Student: The target is a phosphopantetheine-binding protein from Bacillota, and what stands out is a serine at the very start of a helix. Why begin there?
Target: MKMQRETIRQKVQEIAGKLFINTEPLEGAPDNFVHTYRMTSIDVLEFLLAIESEYEFEFEDDCLNENTLTDLNLLLNLIEAALKKRIVL
Starting binder, an antibody Fv: VH: QVQLVQSGAEVKKPGSSVKVSCKASGGTSKIYVISWVRQAPGQGLEWMGGILPVLNKANYAQKFQGRVTITADESTSTAYMELSSLRSEDTAVYYCARLKLENGAHFLDVWGKGTTVTVSS VL: QSVLTQPPSVSAAPGQKVTISCSGSSSLGVDFRVSWYQQLPGTAPKLLIYDNNKRASGIPDRFSGSKSGTSATLGITGLQTGDEADYYCGTLDTSSGNEIVFGGGTKLTVL

Folding the sequences together gives this model.
């Protein structure tokens, strides 16, 4: 579980780094990628869709809010929950 | 079947401001950008900016920076565009449209019917 | 100075084929993706084509799109009088801070 979570964290970090390769990361909020990469509205959309594509799921509307989108640990909780639903099936 | 329902036509005087609303309905995901596009009489389409409602994060076309403010109220699924210091050249139809992303392509797949704003003295 | 350039007008008779061009400036590079919009008189724009050549839901196959390098083309076959409209191409312009840009529009007249 912790090993899978760190793999997911590294992949999400890799996705952001590739999408925003020309943006120098800001300091001060390492778990807030919207802040770190100065994401615009279009950038956030690209980031979330890249995560959905990587793990082949869709984020549920009622789980996405300001907190889950600006805190990587909460975002990872959503990704882990979506992957666990697949295993049960 | 997402629908975008816009507020009604407005007549404004030069120097005033206008605020147009755009309500999304019909099973809409929270992950999309609502864009604002205007069209002056007899002219083409101009993108003004957009907003991601879930974060209330907006971005603006350089041409409109400083005069336009785009906001959203996630609880009512409504986006707003406010244009200040109106001039006669701002007479136009103002559309909202949903920006969608698929395989790196960005496109406006659902459009509101438009709000006519007339600026005259 | 236009990022996307379209001819101002085209015309053709019912039943004919017509093409509408959309040329991107060099600042876009060659990898930009084009969408096409139809605006019937007095109505809002409607998506026809996205990702260069994919038809939006409900769009008949007589509408087609293609792109080669910086040049994109909308094709309409079996032209009908109801196709008389303004047509716009659009793309994301990453050279200017990630803005959506449109071509100037092409008025299609069916005679």
């Amino acid at each position: 579980m912790k090993m899978q979570r760190e793999t997911i964290r590294q992949k999400v970090q890799e996705i952001a780094g590739k999408l925003f390769i020309n943006t120098e990361p800001l300091e001060g909020a390492p778990d807030n990628f919207v802040h770190t990469y100065r994401m615009t509205s279009i950038d956030v959309l690209e980031f979330l869709l890249a995560i959905e594509s990587e793990y082949e799921f869709e984020f549920e509307d009622d789980c996405l809010n300001e907190n889950t989108l600006t805190d990587l640990n909460l975002l990872l909780n959503l990704i882990e929950a979506a992957l666990k639903k697949r295993i049960v099936l | 079947q997402v629908q975008l329902v816009q507020s009604g036509a407005e007549v404004k005087k030069p120097g005033s401001s206008v605020k147009v609303s755009c309500k999304a309905s019909g099973g809409t995901s929270k992950i999309y950008v609502i864009s604002w596009v205007r069209q002056a009489p007899g002219q083409g389409l101009e993108w003004m900016g957009g907003i991601l409602p879930v974060l209330n994060k907006a971005n603006y076309a350089q041409k409109f920076q400083g005069r336009v403010t785009i906001t959203a109220d996630e609880s009512t699924s409504t986006a707003y565009m406010e244009l200040s210091s109106l001039r006669s050249e701002d007479t136009a139809v103002y559309y909202c449209a949903r920006l969608k992303l698929e395989n790196g392509a960005h496109f406006l797949d659902v459009w509101g019917k438009g709000t006519t704003v007339t600026v005259s003295s | 100075q236009s990022v996307l350039t379209q001819p101002p007008s085209v015309s053709a008779a019912p039943g004919q084929k017509v093409t509408i061009s959309c040329s991107g400036s060099s600042s876009l590079g060659v990898d930009f993706r084009v969408s096409w919009y139809q605006q019937l008189p007095g109505t809002a724009p409607k998506l026809l084509i996205y990702d260069n050549n994919k038809r939006a839901s409900g769009i008949p196959d007589r509408f087609s799109g293609s792109k080669s390098g910086t040049s994109a083309t909308l094709g309409i076959t079996g032209l009908q009088t109801g196709d008389e409209a303004d047509y716009y191409c659009g793309t994301l312009d990453t050279s200017s801070g990630n803005e959506i840009v449109f071509g100037g529009g092409t008025k299609l007249t069916v005679l």

Tutor: That serine is S41, and carrier proteins of this family typically hold their phosphopantetheine arm on a conserved serine. Around it lies a greasy helical face (I42, V44, L45, L48, L49) edged with acids (D43, E46, E52, E58, D61, E66). In the starting model, VH L52 and V33 pack on S41, and VH N59 hydrogen-bonds to it. Nothing here was measured in a lab: a model predicted the structures, and its own rating of each interface decided whether a swap helped. Whether any design really binds is unknown. Numbering runs sequentially along VH and VL.

Student: Take the mutant with VH S29N and VH L99R. S29, in CDR-H1, only grazes the target's D61, while L99, in CDR-H3, packs on I42. What happens?

Tutor: Predicted binding is much weaker than for the start, which stays the best design so far. The model finds no reliable placement, so there are no new contacts to read. Arginine's charge probably suits greasy I42 poorly, though S29N may share the blame.

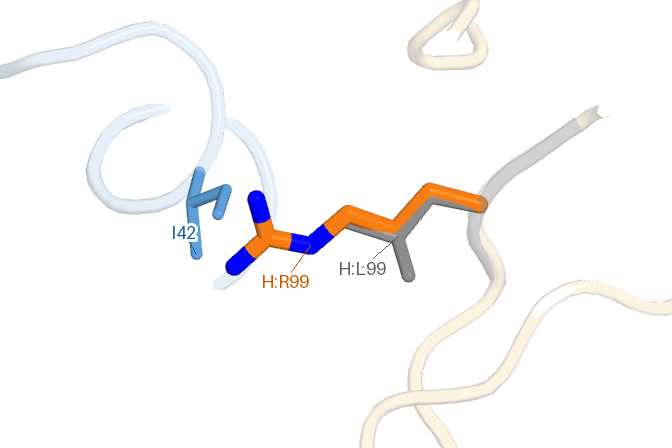
VH L99R laid onto the earlier design's pose, with the old side chain gray, the new one orange and the target's I42 blue. Only one of the repeated predictions is pictured each time, with dashes for its possible hydrogen bonds; the text goes by what most predictions agree on, which may be fewer bonds.

Student: Next, two CDR-H2 swaps, VH I51P and VH K57W. I51 sits loosely by the target's S41, and K57 lies near V34, M39 and S41 without firm contact.

Tutor: This mutant is far less likely to bind, by the model, and the start is kept. Again no dependable pose emerges. Proline stiffens a backbone and tryptophan is very bulky; either could upset this loop, and the pair can't be separated.

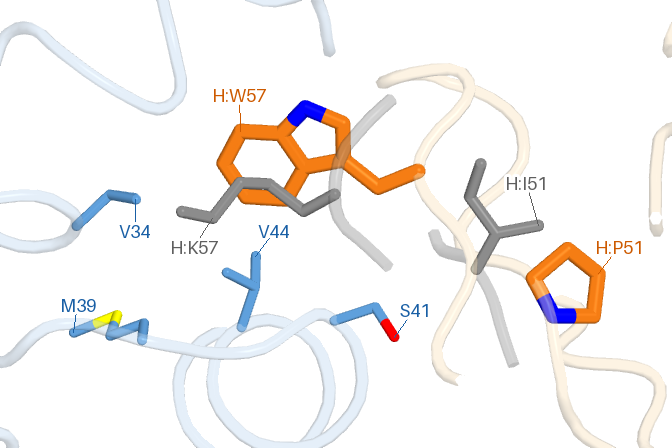
VH K57W and VH I51P near the target's V34, M39, S41 and V44.

Student: What about VH V54I with VH K57L, also in CDR-H2? V54 packs on the target's N65 and L69, and K57 is the same loosely placed lysine.

Tutor: Predicted affinity is about the same, so neither swap is carried forward. I54 still packs on N65 but no longer on L69, while L57 now packs on T40. Perhaps the small gain and loss cancel.

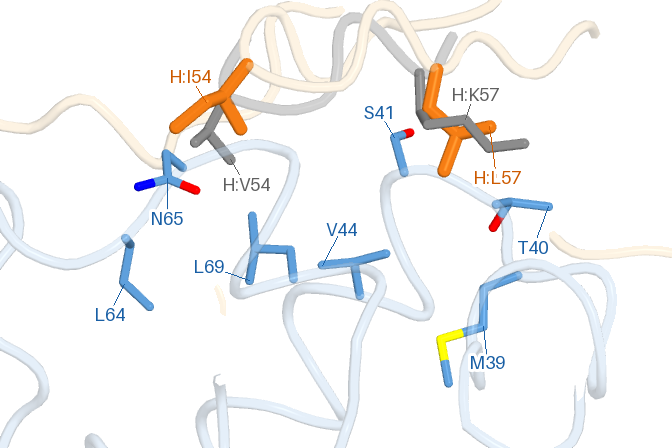
VH V54I and VH K57L beside the target's M39, T40, S41, V44, L64, N65 and L69.

Student: Now VH I31L in CDR-H1 and VH L55I in CDR-H2. I31 packs on the target's L48 and L64; L55 packs on V44, E66 and L69.

Tutor: This one is a better predicted binder and becomes the best design so far, carrying L31 and I55. L31 keeps both its contacts and adds L49. I55 holds V44 and picks up N65, but gives up E66 and L69, and VH H106 loses its hydrogen bond to E46. The extra greasy contact at L31 may help, though the swaps came together.

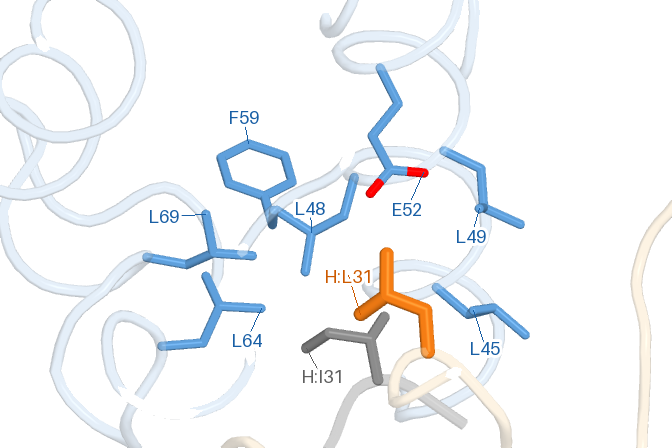
VH I31L near the target's L45, L48, L49, E52, F59, L64 and L69.

Student: On that design, consider VH G50L in CDR-H2 and VH L101F in CDR-H3. G50 lies close to the target's S41 without packing, and L101 packs on E46 and L49.

Tutor: The pair is predicted to diminish binding severely, so both are dropped. The model offers no trustworthy pose. Each swap adds bulk, most of all at G50, where there was no side chain, so crowding is a fair guess.

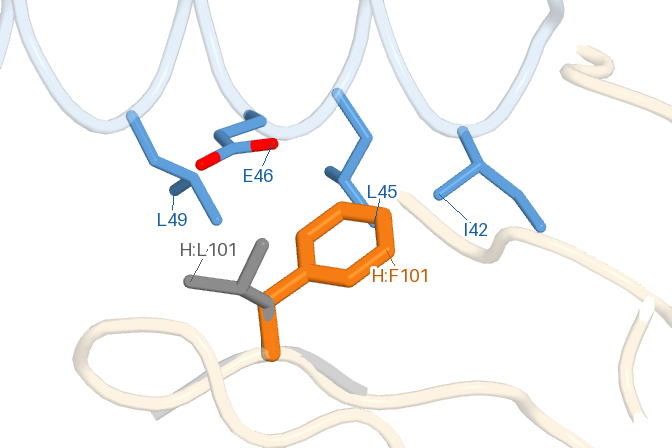
VH L101F laid onto the earlier design's pose, near the target's I42, L45, E46 and L49.

Student: Then VH K57L with VH L99D. In this design, K57's side chain hydrogen-bonds to the backbone of the target's M39 and packs on T40 and S41. L99 still packs on I42.

Tutor: Predicted binding is weaker, and the best design so far is unchanged. L57 packs on S41 and V44, but D99 merely comes near I42 and L45. A negative charge is likely a poor match for that greasy spot, though K57L came with it.

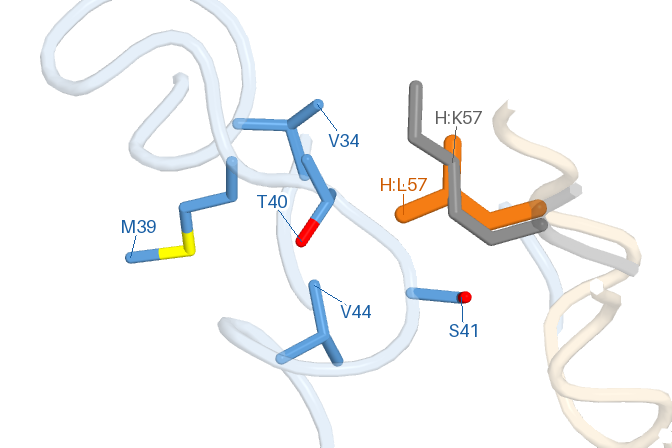
VH K57L near the target's V34, M39, T40, S41 and V44.

Student: How about VH G50Y with VH I55L? G50 is still just close to the target's S41, and I55 packs on V44 and N65.

Tutor: By the model this is a far poorer binder, and neither swap is kept. No confident contacts remain to compare. Tyrosine is much larger than glycine, so a lack of room at position 50 is plausible, but I55L can't be cleared.

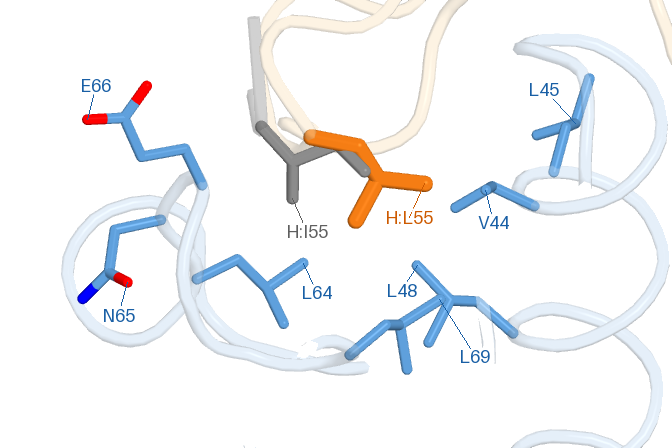
VH I55L laid onto the earlier design's pose, by the target's V44, L45, L48, L64, N65, E66 and L69.

Student: And VH G50Y again, this time with VH L31M? L31 packs on the target's L48, L49 and L64.

Tutor: Predicted affinity is much lower, and L31 and G50 both stay. The pose is lost once more. All three mutants that enlarge G50 fare this badly, each with a different partner, so bulk there is the likelier problem; L31M alone remains unjudged.

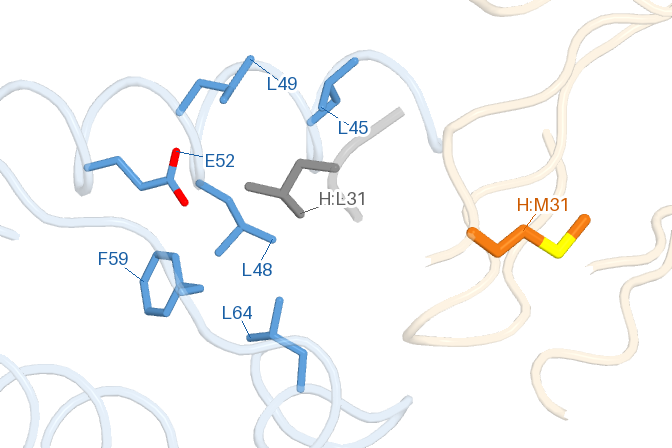
VH L31M laid onto the earlier design's pose, near the target's L45, L48, L49, E52, F59 and L64.

Student: Consider VH K57L and VH H106V. K57 bonds to the backbone of the target's M39 and packs on T40 and S41; H106, in CDR-H3, now has only loose proximity to I42 and E46.

Tutor: Together they are predicted to boost binding, so L57 and V106 join the best design so far. L57 gives up the M39 bond, keeps T40 and S41, and adds V44. V106 stays loosely near I42, and VL N98 gains a hydrogen bond to T40. Leucine's greasy contact with V44 may outweigh the lost polar one, but H106V could contribute too.

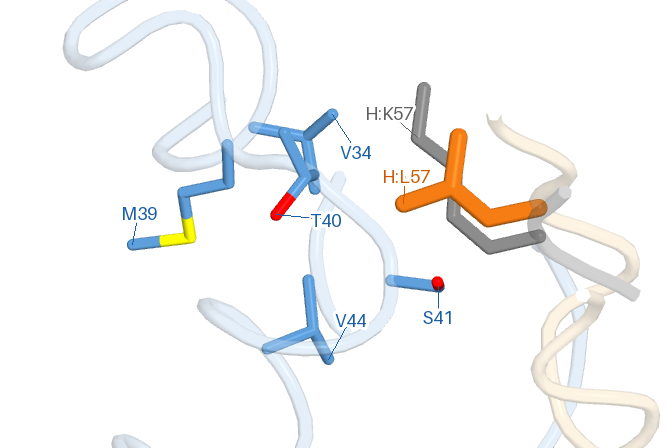
VH K57L near the target's V34, M39, T40, S41 and V44.

Student: Next, VH I51G and VH N59P in CDR-H2. I51 is a loose neighbor of the target's S41; N59 packs on T40 and hydrogen-bonds to S41.

Tutor: The mutant is much less likely to bind, by the model, and is set aside. It has no pose worth reading. Proline's side chain can't hydrogen-bond to S41 as asparagine's does, which may matter, yet I51G could also be at fault.

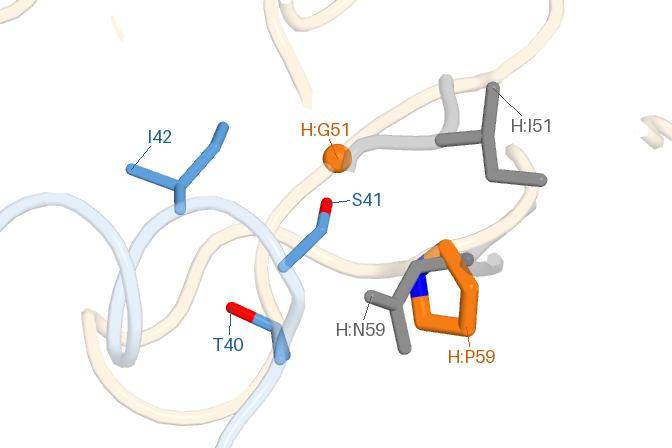
VH N59P and VH I51G laid onto the earlier design's pose, near the target's T40, S41 and I42.

Student: What of VH N59A with VH L101F? N59 has those same contacts with the target's T40 and S41, and L101 packs on E46 and L49.

Tutor: Predicted binding drops sharply, so N59 and L101 remain. The placement is unreliable here as well. Alanine can't replace the bond to S41, and phenylalanine is bulkier than leucine; the result doesn't say which counts more.

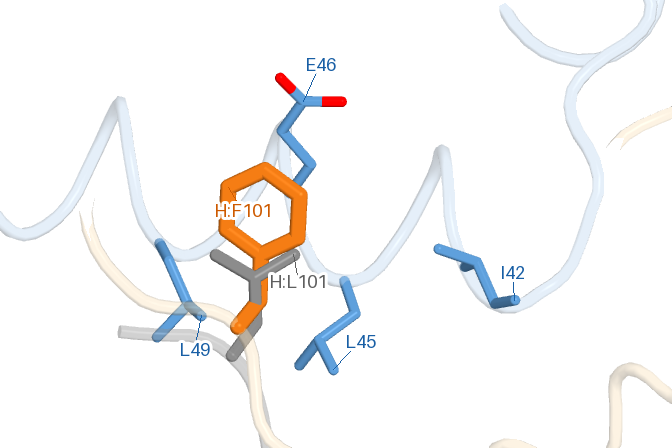
VH L101F near the target's I42, L45, E46 and L49.

Student: Now VH S29R and VH L101I. S29 has no steady contact with the target, and L101 packs on E46 and L49.

Tutor: Predicted affinity is higher, and R29 and I101 enter the best design so far. R29 forms salt bridges with E52 and E58, packs on E58, and its side chain hydrogen-bonds to the backbone of F59. I101 packs on L45 and E46. VH L31 loses L49, and VL N98 loses its bond to T40. Opposite charges meeting at R29 are a likely reason, though L101I isn't isolated.

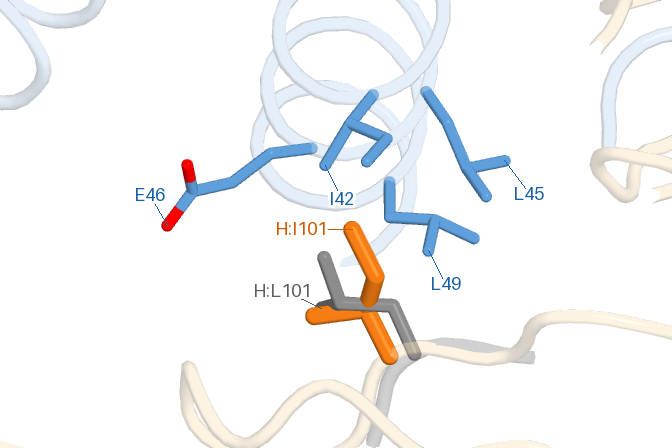
VH L101I near the target's I42, L45, E46 and L49.

Student: Suppose VH R29S comes with VH I55L. R29 has the salt bridges to the target's E52 and E58 and the bond to F59's backbone; I55 packs on V44 and N65.

Tutor: That is a poorer predicted binder, so R29 and I55 stay. S29 is merely near D61, while L55 packs on E66 and L69 instead. VH N56 also loses its hydrogen bond to E66 and its packing there. Losing the salt bridges probably hurts, with I55L a possible accomplice.

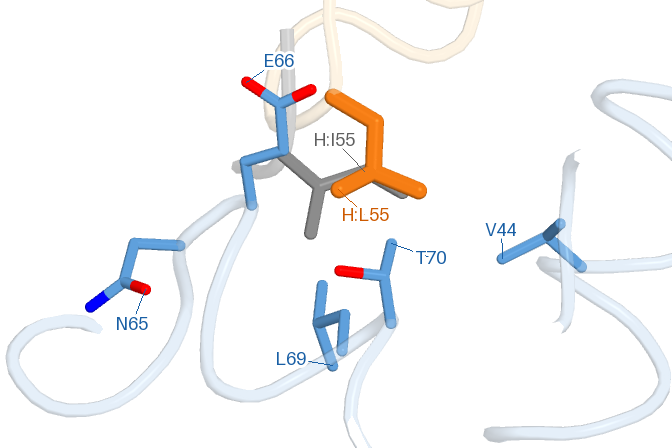
VH I55L near the target's V44, N65, E66, L69 and T70.

Student: And VH R29F with VH L57K? R29's contacts are as before, and L57 packs on the target's S41 and V44.

Tutor: The model expects far weaker binding, and both swaps are rejected. It gives no firm pose. Phenylalanine carries no charge to pair with E52 and E58, which may be part of it; L57K also removes a greasy side chain, so the cause stays shared.

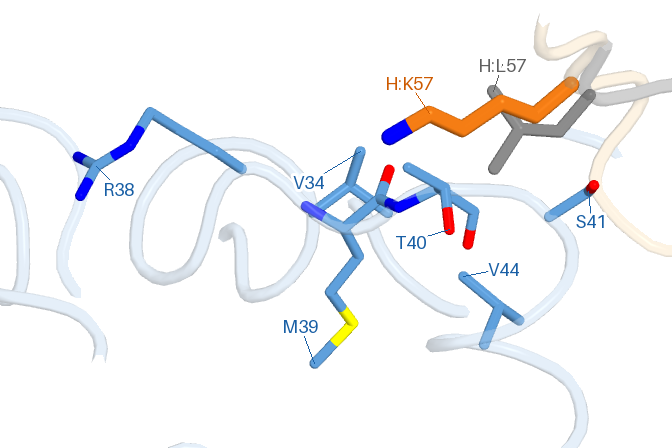
VH L57K laid onto the earlier design's pose, near the target's V34, R38, M39, T40, S41 and V44.

Student: Try one swap in each chain: VH L31I and VL N98L. L31 packs on the target's L45 and L48, and N98, in CDR-L3, hydrogen-bonds to D43.

Tutor: Predicted binding is weaker, so neither is adopted. I31 packs on F59 and L64 instead, and L98 packs on T40. VH I55 gains E66 and VH L57 gains T40. Leucine can't keep the hydrogen bond to D43, a plausible cost, but L31I may weigh as well.

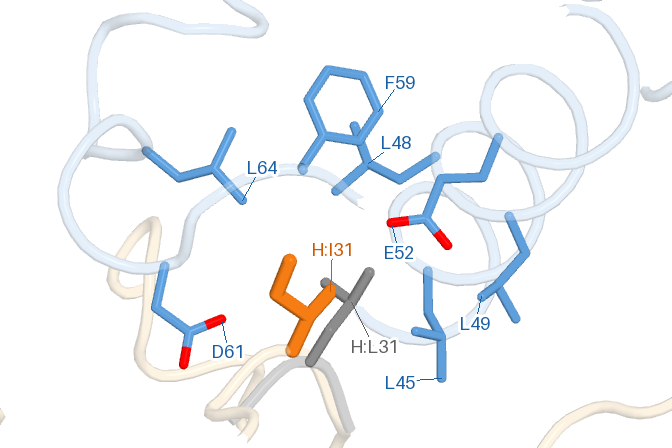
VH L31I near the target's L45, L48, L49, E52, F59, D61 and L64.

Student: Then VH L52P in CDR-H2 and VH I101L in CDR-H3. L52 packs on the target's S41 and V44, I101 on L45 and E46.

Tutor: The mutant is less likely to bind, by the model, and L52 and I101 are retained. P52 keeps only S41, and L101 packs on E46 and L49. Nearby, VH L31 trades L45 for L49, VH V54 gains L69, and VH I55 swaps V44 and N65 for E66. Proline is smaller than leucine, which may explain the lost V44 contact; I101L is not ruled out.

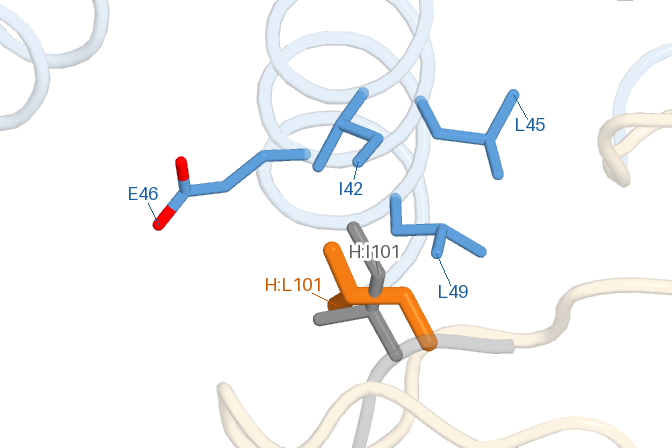
VH I101L near the target's I42, L45, E46 and L49.

Student: What about VH L31F and VH V106H? L31 packs on the target's L45 and L48, and V106 is only loosely near I42.

Tutor: Predicted affinity is lower, and the best design so far stands. F31 touches more, packing on L45, L48, L49, E52 and L64, and H106 hydrogen-bonds to E46. Against that, VH K30 no longer packs on D61, nor VL L92 on I42. These contacts don't clearly explain the drop.

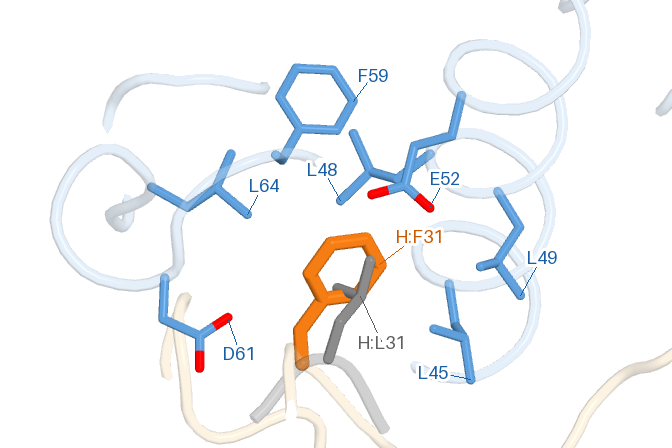
VH L31F near the target's L45, L48, L49, E52, F59, D61 and L64.

Student: So which design comes out on top overall?

Tutor: The mutant that brought in R29 and I101. Against the start it carries VH S29R, I31L, L55I, K57L, L101I and H106V, and it is a far better predicted binder.
Final design: VH: QVQLVQSGAEVKKPGSSVKVSCKASGGTRKLYVISWVRQAPGQGLEWMGGILPVINLANYAQKFQGRVTITADESTSTAYMELSSLRSEDTAVYYCARLKIENGAVFLDVWGKGTTVTVSS VL: QSVLTQPPSVSAAPGQKVTISCSGSSSLGVDFRVSWYQQLPGTAPKLLIYDNNKRASGIPDRFSGSKSGTSATLGITGLQTGDEADYYCGTLDTSSGNEIVFGGGTKLTVL

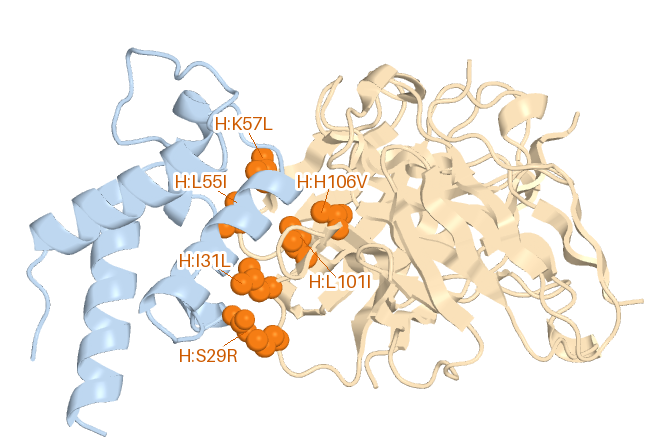
The whole final complex, target pale blue and binder pale orange, with the side chains that differ from the start as orange spheres.

Student: What does this target want from a binder, then?

Tutor: The predictions favor greasy, well-fitted side chains over the helical face, with polar or charged ones at its edge. On VH, leucine is favored at 31, 52 and 99, and isoleucine at 55 and 101. Leucine at 57 is favored more cautiously, since its results varied with its partner. At 29, arginine looks best, facing the target's E52 and E58. Asparagine suits VH 59, by S41, and VL 98, by D43. Position 54 seems tolerant: valine and isoleucine score alike, again in a paired test. Valine at 106 came with one gain, but its own role is unclear.

What to avoid: bulk at VH G50, phenylalanine at 101, charge at 99 against I42, and proline at 51, 52 or 59. More contacts don't guarantee a better prediction, as L31F shows. Every mutant here paired two swaps, so these are leanings about positions, not proof about single residues.